Q: The target is COP9 signalosome complex subunit 3-like, with this sequence: AITTPAMAVSHIMLESYKKYILVSLILLGKVQQLPKYTSQIVGRFIKPLSNAYHELAQVYATNKPSELRNLVNKHSEMFNRDNNMGLVKQCLSSLYKKNIQRLTKVRRLLLGFWHHCSSEG

The starting minibinder is: SDSEELMAMLEALMSELNELEIDLNAILRELYKEIKKEKDKEKRKAIRKKIKIKKMQRKMLNKLKKEVKELMKDVAEFQ

Co-folded model of the target and the binder:
């Protein structure tokens, strides 16, 4: 078998990093800074092997759900192969929810503005 | 499931915006009636100012409704 203990650990680290990105987006809306010691290993060895997930995080930050959906479609075969499409769809769902919450806040501000303006009777 | 929840949130928001639009249009109708009757130059000027503000608010509401509709379209395609 090609899976030595060291190769198995490397594979586990890569898969864990991919899920870390996705869960961070779902829960926090951003990719959280890793502890100092792990970020050196991630930056050198793991990050280049997970480019689609970094793109996902970058597009998520633009706050444009249609662009994120297009990116998800672009990389869908890879996300499915990684068994991560469920988490990826949760990222997209979280961005939709974030946008709905923003629009709800805009409605409340608009309503408050109307109360001010309509009191000049 | 997630798509259904998101759509329900958007439909509730759109329903609230439609109620605001009905109220805003009713206010504008009353202001147009008021200015039609009013003969005093200064009172007419004040009413025109109110109409201008309410028309601006209607324009802002329509933009918000457009954003909600676009998001509803995106969510409907979310699978």
């Amino acid at each position: 078998a090609i899976t030595t203990p060291a190769m198995a650990v490397s594979h586990i680290m890569l898969e864990s990093y991919k899920k870390y990105i996705l869960v961070s987006l779902i829960l926090l809306g951003k990719v959280q800074q890793l502890p100092k010691y792990t970020s050196q290993i991630v930056g050198r060895f793991i990050k280049p092997l997970s480019n689609a997930y970094h793109e996902l995080a970058q597009v998520y930050a633009t706050n444009k759900p249609s662009e994120l959906r297009n990116l998800v479609n672009k990389h869908s075969e890879m996300f499915n192969r990684d068994n991560n499409m469920g988490l990826v769809k949760q990222c997209l769902s979280s961005l939709y929810k974030k946008n709905i919450q923003r629009l709800t806040k805009v409605r409340r501000l608009l309503l408050g503005f109307w109360h001010h303006c309509s009191s000049e009777g | 499931s997630d798509s259904e929840e998101l759509m329900a949130m958007l439909e509730a928001l759109m329903s609230e915006l439609n109620e605001l639009e009905i109220d805003l249009n009713a206010i504008l109708r009353e202001l147009y009636k008021e200015i039609k009757k009013e003969k005093d130059k200064e009172k007419r000027k004040a009413i025109r100012k109110k109409i201008k503000i309410k028309k601006m608010q209607r324009k802002m509401l329509n933009k918000l409704k457009k954003e909600v509709k676009e998001l509803m379209k995106d969510v409907a395609e979310f699978q």

A: All structures and binding changes here come from a computational model that judges predicted interfaces, and none is measured.

Q: Is the binder's Asp74→Glu mutant predicted to out-bind the starting design?

A: No, it ties. On the binder's second helix, Asp74 rests against the target's Ser66 and Tyr96 and forms a salt bridge with its Arg69. Glutamate keeps the charge and the same partners, so its extra length seems to make little difference.

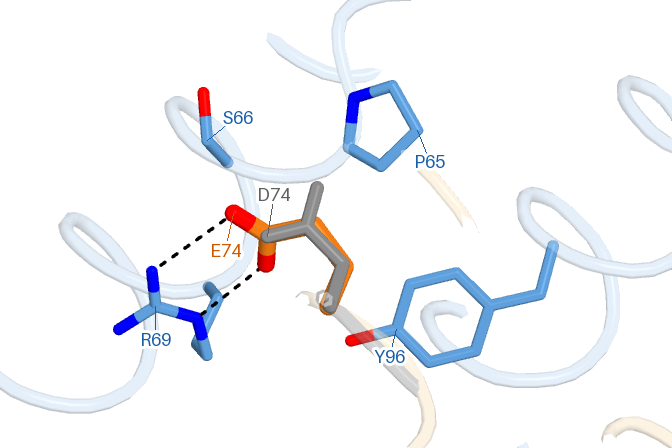
Asp74→Glu near Pro65, Ser66, Arg69 and Tyr96, with the old side chain in gray, the new one in orange and target residues in blue. The close-ups each come from a single predicted structure, whose polar contacts are dashed; the text goes by what most predictions agree on, which may be fewer bonds.

Q: Does Asp74→Phe weaken or strengthen the modelled association with the target?

A: It weakens it greatly. The mutant has no reliable predicted pose, so its contacts cannot be compared with aspartate's. One possibility is that a bulky, rigid ring fits poorly beside the target's Ser66 and Tyr96. The starting design remains the current lead.

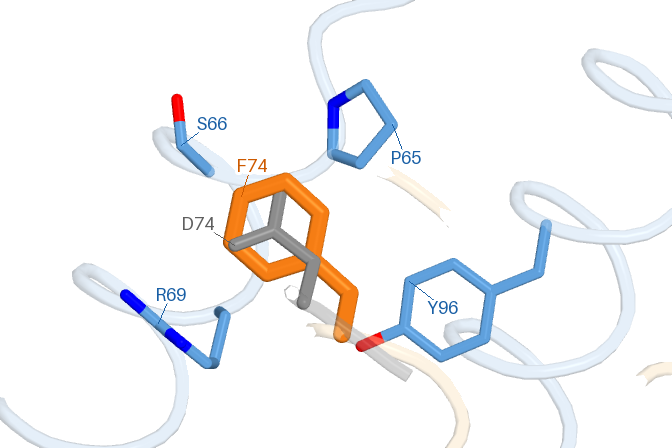
Asp74→Phe, with the target's Pro65, Ser66, Arg69 and Tyr96.

Q: If Glu67→Gln were made, would the binder be expected to lose grip?

A: No, its predicted grip stays about the same. Glu67, on the second helix, pairs with the target's Arg102 and lies against its Leu103. Neutral glutamine keeps only the Leu103 contact, and the binder's Ile53 also leaves the target's Cys117. The salt bridge appears dispensable, perhaps because water competes for such charged groups.

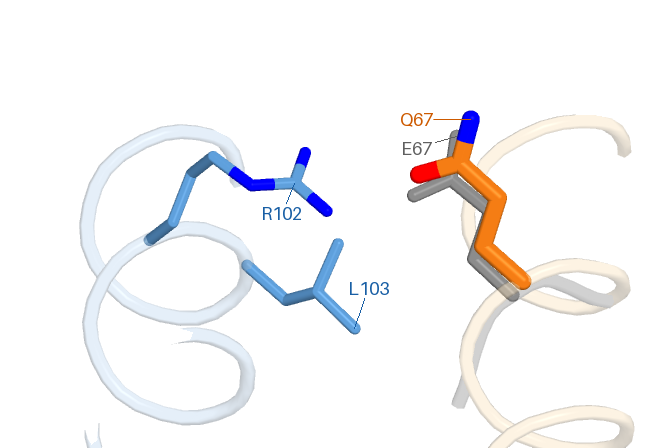
Glu67→Gln beside the target's Arg102 and Leu103.

Q: Can Phe78→Tyr beat the current lead in predicted binding?

A: No, the two are level. Phe78 lies just beyond the second helix, with its ring against the target's Leu92 and Tyr96. Tyrosine offers the same ring to the same residues, and its hydroxyl brings no evident gain.

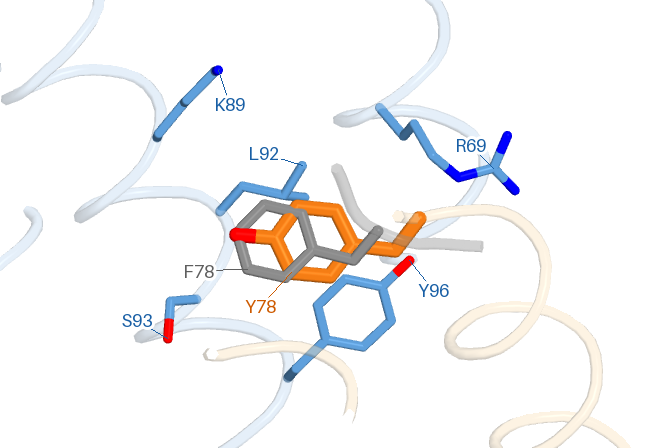
Phe78→Tyr, with the target's Arg69, Lys89, Leu92, Ser93 and Tyr96.

Q: Does Leu17→Ile make the computed association weaker or stronger?

A: Neither. Leu17, on the binder's first helix, leans on the target's Arg107, whereas isoleucine, which branches closer to the backbone, makes no lasting contact with the target. That touch probably contributes little.

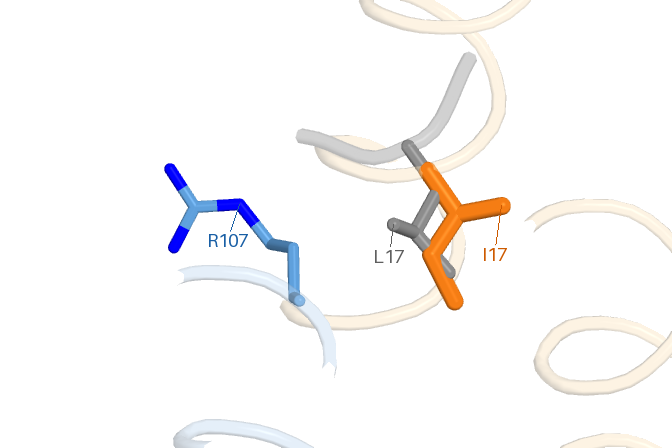
Leu17→Ile near the target's Arg107.

Q: Would Gln79→Asn be expected to loosen the binder's hold?

A: No, the predicted hold is much the same. Gln79 is the binder's last residue and has no stable partner on the target. The shorter asparagine just grazes the target's Lys89, while far away the binder's Lys50 picks up the target's Gly121. These contacts at the fringes seem to matter little.

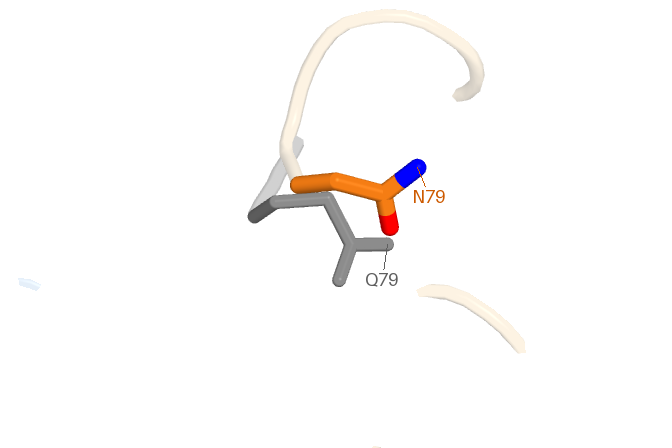
Gln79→Asn, with no target residue near enough to be drawn.

Q: Is Leu6→Met predicted to out-bind the current lead?

A: Yes, it is. Leu6, early in the first helix, sits against the target's Ser93, Tyr96, Lys97 and Ile100. Methionine gives up Ser93 and keeps the rest. Elsewhere, the binder's Asp2 gains a salt bridge to the target's Lys97 and its Asp74 reaches the target's Pro65, although its Met56 leaves the target's Phe113.

A flexible, unbranched hydrophobic chain may adapt better to this patch and let its neighbours settle closer. The mutant becomes the current lead.

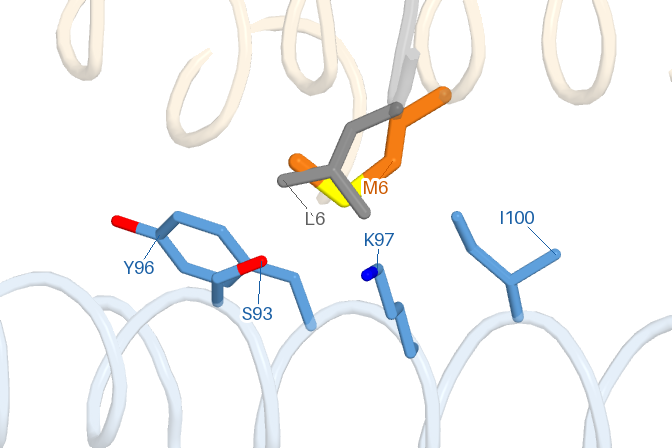
Leu6→Met among the target's Ser93, Tyr96, Lys97 and Ile100.

Q: With Met6 in place, does Glu67→Gln weaken or strengthen the modelled association?

A: It does neither. This time glutamine replaces the salt bridge to the target's Arg102 with a hydrogen bond, and it stays against Leu103. The binder's Met56 also regains the target's Phe113. A neutral polar group seems to serve about as well as the acid, and Glu67 stays.

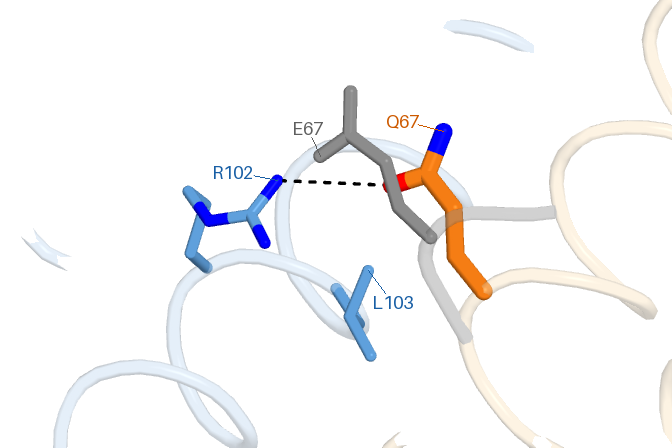
Glu67→Gln in the Met6 binder, with the target's Arg102 and Leu103.

Q: If Glu67→Lys were made, would the predicted grip slip?

A: Yes, it would loosen. Lysine still touches the target's Leu103 but loses the pairing with Arg102. Further along, the binder's Leu71 and Asp74 come away from the target's Pro65, and Asp74 loses a hydrogen bond to the backbone of the target's Ser66. Since glutamine is tolerated, the likely problem is placing a positive charge beside Arg102, more than removing a negative one.

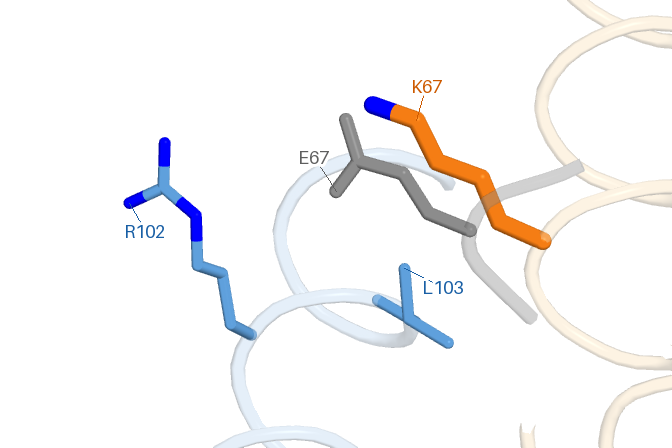
Glu67→Lys next to the target's Arg102 and Leu103.

Q: Can Leu13→His out-bind the current lead in the model?

A: No, it falls short. Leu13, on the first helix, nestles against the target's Leu103 and Arg107. Histidine instead touches and hydrogen-bonds to the target's Thr104. The binder's Leu64 also loses Leu103, and its Leu20 loses the target's Trp114. The new polar bond apparently cannot make up for the lost hydrophobic packing.

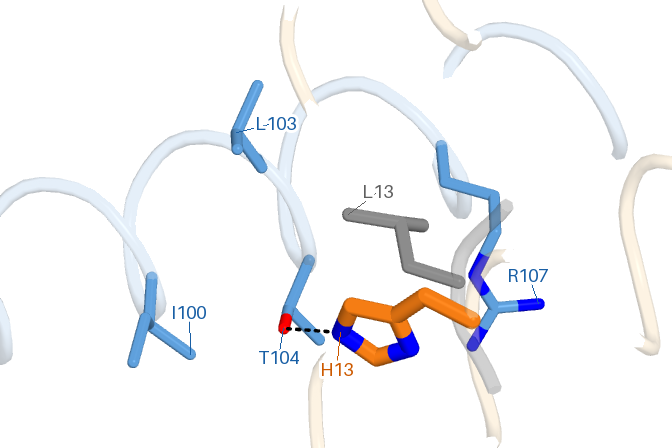
Leu13→His, with the target's Ile100, Leu103, Thr104 and Arg107.

Q: Is Glu16→Asp predicted to weaken the association or strengthen it?

A: Neither. Glu16, on the first helix, forms a salt bridge with the target's Arg107. The shorter aspartate keeps that bridge and also presses against the arginine. Arginine's long, mobile side chain can probably meet either acid.

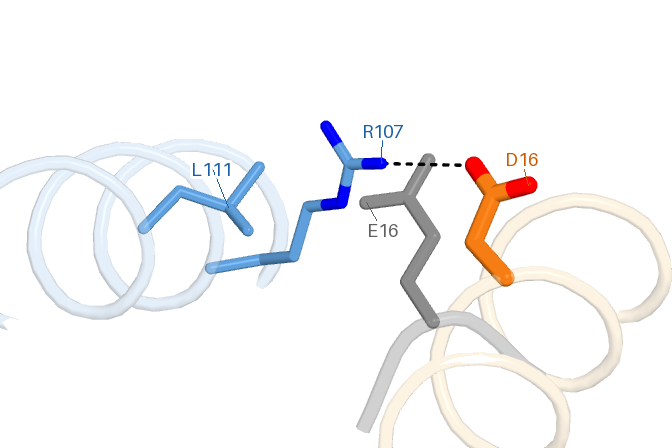
Glu16→Asp near the target's Arg107 and Leu111.

Q: Would Gln57→Gly cost the binder any modelled grip?

A: No, the grip is about unchanged. Gln57, on the second helix, lies against the target's Phe113, while glycine only brushes its Leu110 and Trp114. Glycine has no side chain and generally destabilizes helices, so the tie suggests that Gln57 supplies little of the predicted binding.

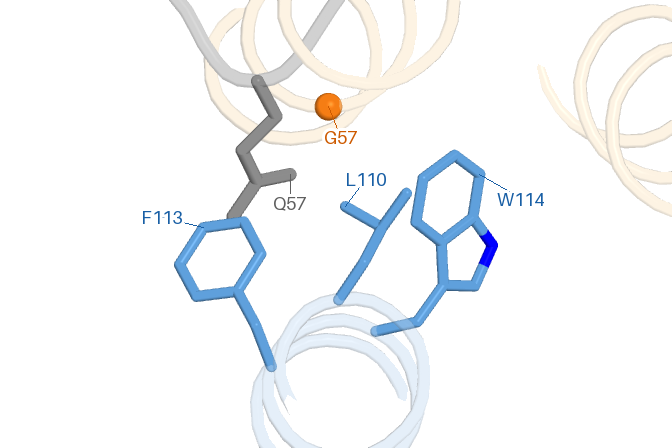
Gln57→Gly, with the target's Leu110, Phe113 and Trp114.

Q: Is Met9→Gln expected to bind better than the current lead?

A: Yes, it is. Met9, on the first helix, touches the target's Ile100, and glutamine does the same, so the contacts do not explain the gain. Glutamine may keep the packing through its carbon stem while offering a polar tip to water, but that is conjecture. The current lead now carries Met6 and Gln9.

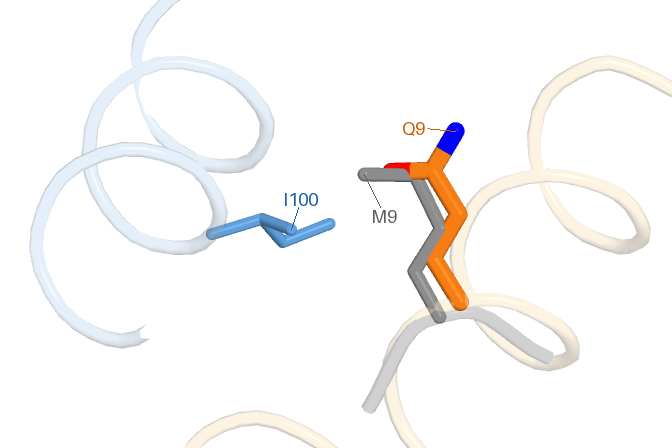
Met9→Gln beside the target's Ile100.

Q: On this background, does Glu16→Asp weaken or strengthen the computed association?

A: Again it does neither. Aspartate preserves the salt bridge to the target's Arg107 and rests against it, as before. Side-chain length seems unimportant here, though a comparison of two acids cannot show whether the charge is needed.

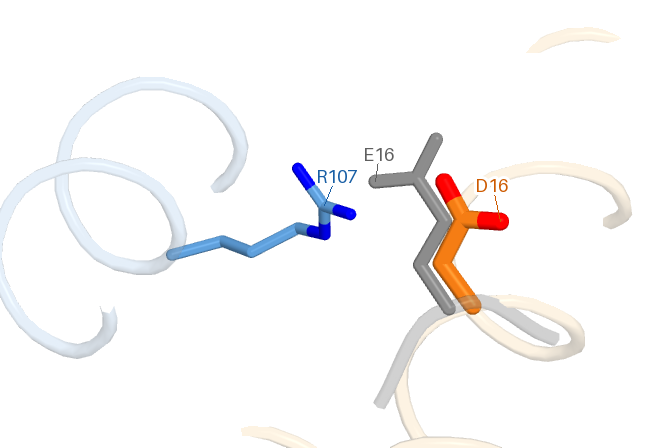
Glu16→Asp in the Met6/Gln9 binder, with the target's Arg107.

Q: If Leu61→Val were made, would the binder be predicted to lose grip?

A: No, it holds about as well. In the current lead, Leu61 on the second helix only skims the target's Trp114, whereas valine sits against its Leu110. The binder's Asp23 and Ile27 gain contact with Trp114, but its Leu64 loses the target's Leu103 and Arg107. The smaller side chain seems to redistribute the packing without improving it.

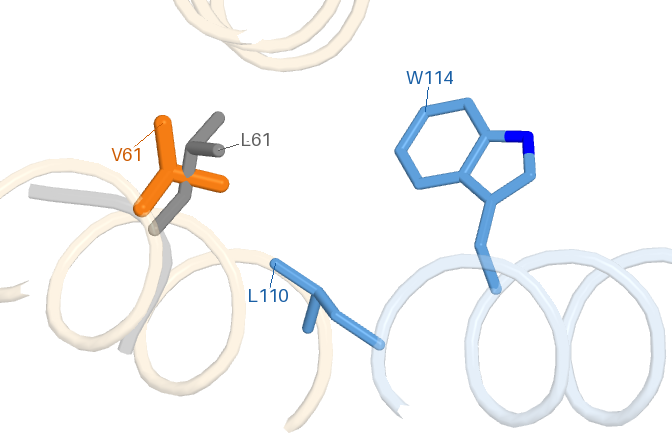
Leu61→Val near the target's Leu110 and Trp114.

Q: Can Asp74→Val out-bind the current lead in the predictions?

A: Yes, it can. Asp74 touches the target's Pro65, Ser66 and Tyr96, hydrogen-bonds to the Ser66 backbone and pairs with Arg69. Valine gives up both polar interactions but keeps the packing.

A compact hydrophobic group plausibly suits the proline and tyrosine rings, and it avoids the cost of stripping water from a charge. That reading fits the earlier tie with glutamate and the poor showing of the much larger phenylalanine. Val74 joins Met6 and Gln9 in the current lead.

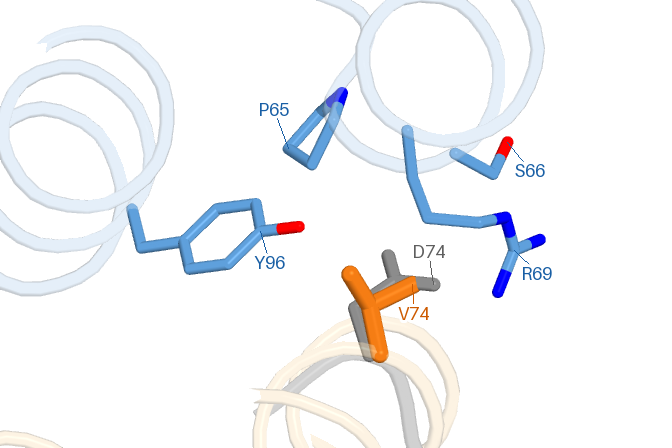
Asp74→Val among the target's Pro65, Ser66, Arg69 and Tyr96.

Q: Does Leu64→Thr weaken or strengthen the modelled association?

A: It does neither. Leu64, in the middle of the second helix's binding face, reaches the target's Leu103, Val106 and Arg107. The smaller, more polar threonine keeps only Val106, and the binder's Leu20 loses the target's Trp114. The contacts do not explain why so much lost packing is tolerated, and Leu64 stays.

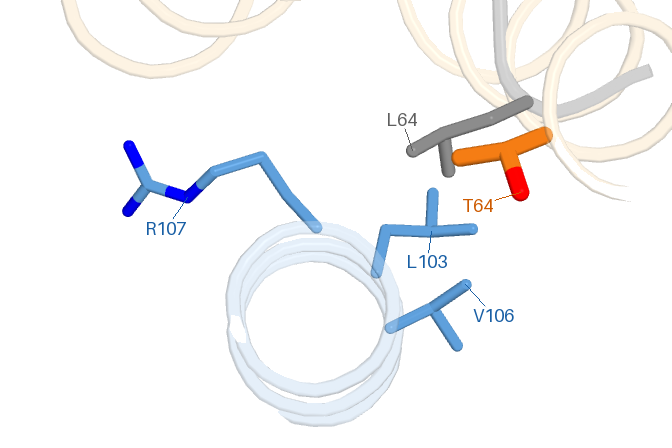
Leu64→Thr, with the target's Leu103, Val106 and Arg107.

Q: Would Phe78→Arg be expected to loosen the grip?

A: Yes, the predicted grip loosens sharply. In the current lead, the Phe78 ring lies across the target's Lys89, Leu92, Ser93 and Tyr96. Arginine finds no stable contact at all. Far along the interface, the binder's Lys54 loses its hydrogen bond to the target's Ser118, and its Gln57 leaves the target's Trp114.

Because tyrosine is tolerated here, the ring probably anchors this end of the binder. A positive charge may also be unwelcome near the target's Lys89 and Arg69.

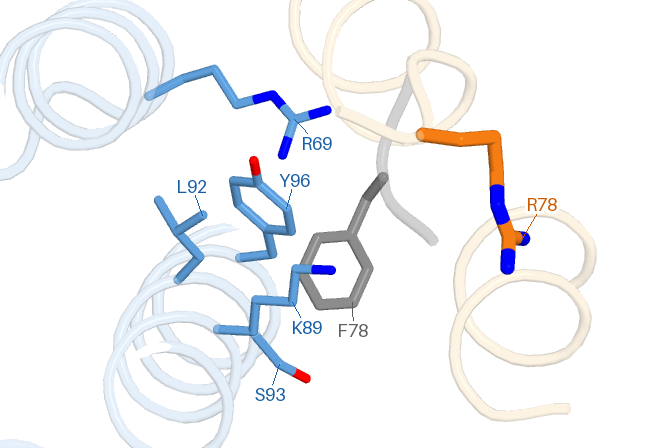
Phe78→Arg, with the target's Arg69, Lys89, Leu92, Ser93 and Tyr96.

Q: Is Leu17→Ile predicted to out-bind the current lead?

A: No, it ties, as it does in the starting design. Leu17 now has only a glancing contact with the target's Arg107, and isoleucine has nothing lasting. The binder's Leu64 gains the target's Leu110, while its Leu20 and Lys54 lose the target's Trp114 and Ser118, respectively. Position 17 looks peripheral to the interface.

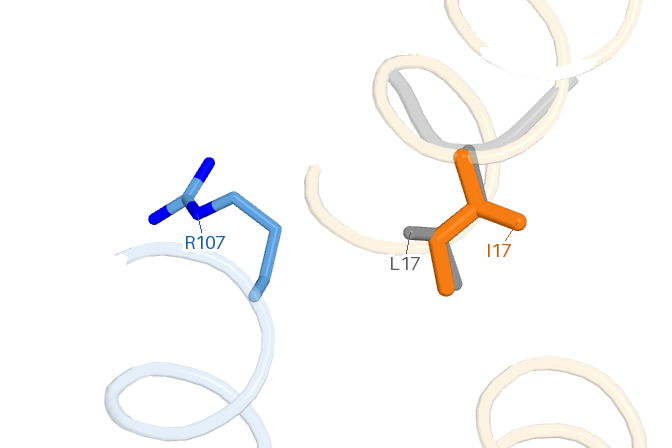
Leu17→Ile in the Met6/Gln9/Val74 binder, near the target's Arg107.

Q: Which design comes out best overall?

A: The Leu6→Met/Met9→Gln/Asp74→Val mutant does. It has a confidently modelled interface and is predicted to bind far better than the starting design. Its sequence is: SDSEEMMAQLEALMSELNELEIDLNAILRELYKEIKKEKDKEKRKAIRKKIKIKKMQRKMLNKLKKEVKELMKVVAEFQ

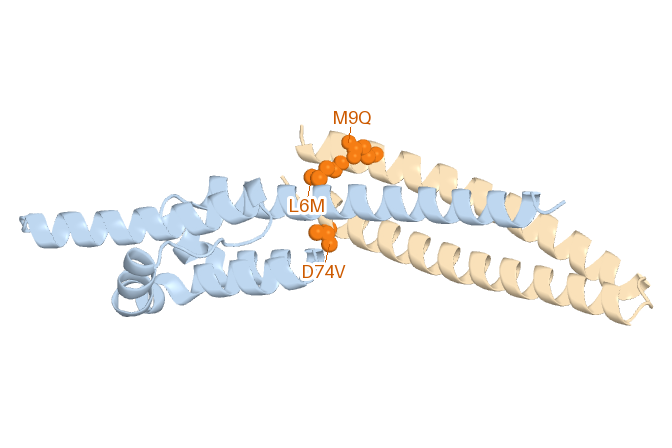
The whole final complex, with the target in pale blue, the binder in pale orange and the side chains that differ from the start as orange spheres.

Q: What does this target want from a binder?

A: The predictions favor two helices that lay hydrophobic side chains along the target's helical surface from Leu92 to Trp114. The clearest preferences surround the target's Tyr96 and Ile100. There the binder does best with an aromatic ring at 78, a compact valine at 74, a flexible methionine at 6 and glutamine at 9. Further along, leucine is favored over histidine at binder position 13, against the target's Leu103 and Arg107.

The binder's Glu16, Glu67 and Glu77 pair with the target's Arg107, Arg102 and Arg69, respectively, but a salt bridge is not always an advantage. Position 67 accepts neutral glutamine, and 74 does better with valine than with its acid. Binder positions 17, 57, 61, 64 and 79 tolerate the swaps tried. Other contacts, such as the binder's Leu10, Leu71 and Val75 around the target's Tyr96 and Ile100, remain untested.

The predictions argue against a bulky ring at binder position 74, a polar ring at 13, and a positive charge at 67 or 78, where the target already presents basic side chains.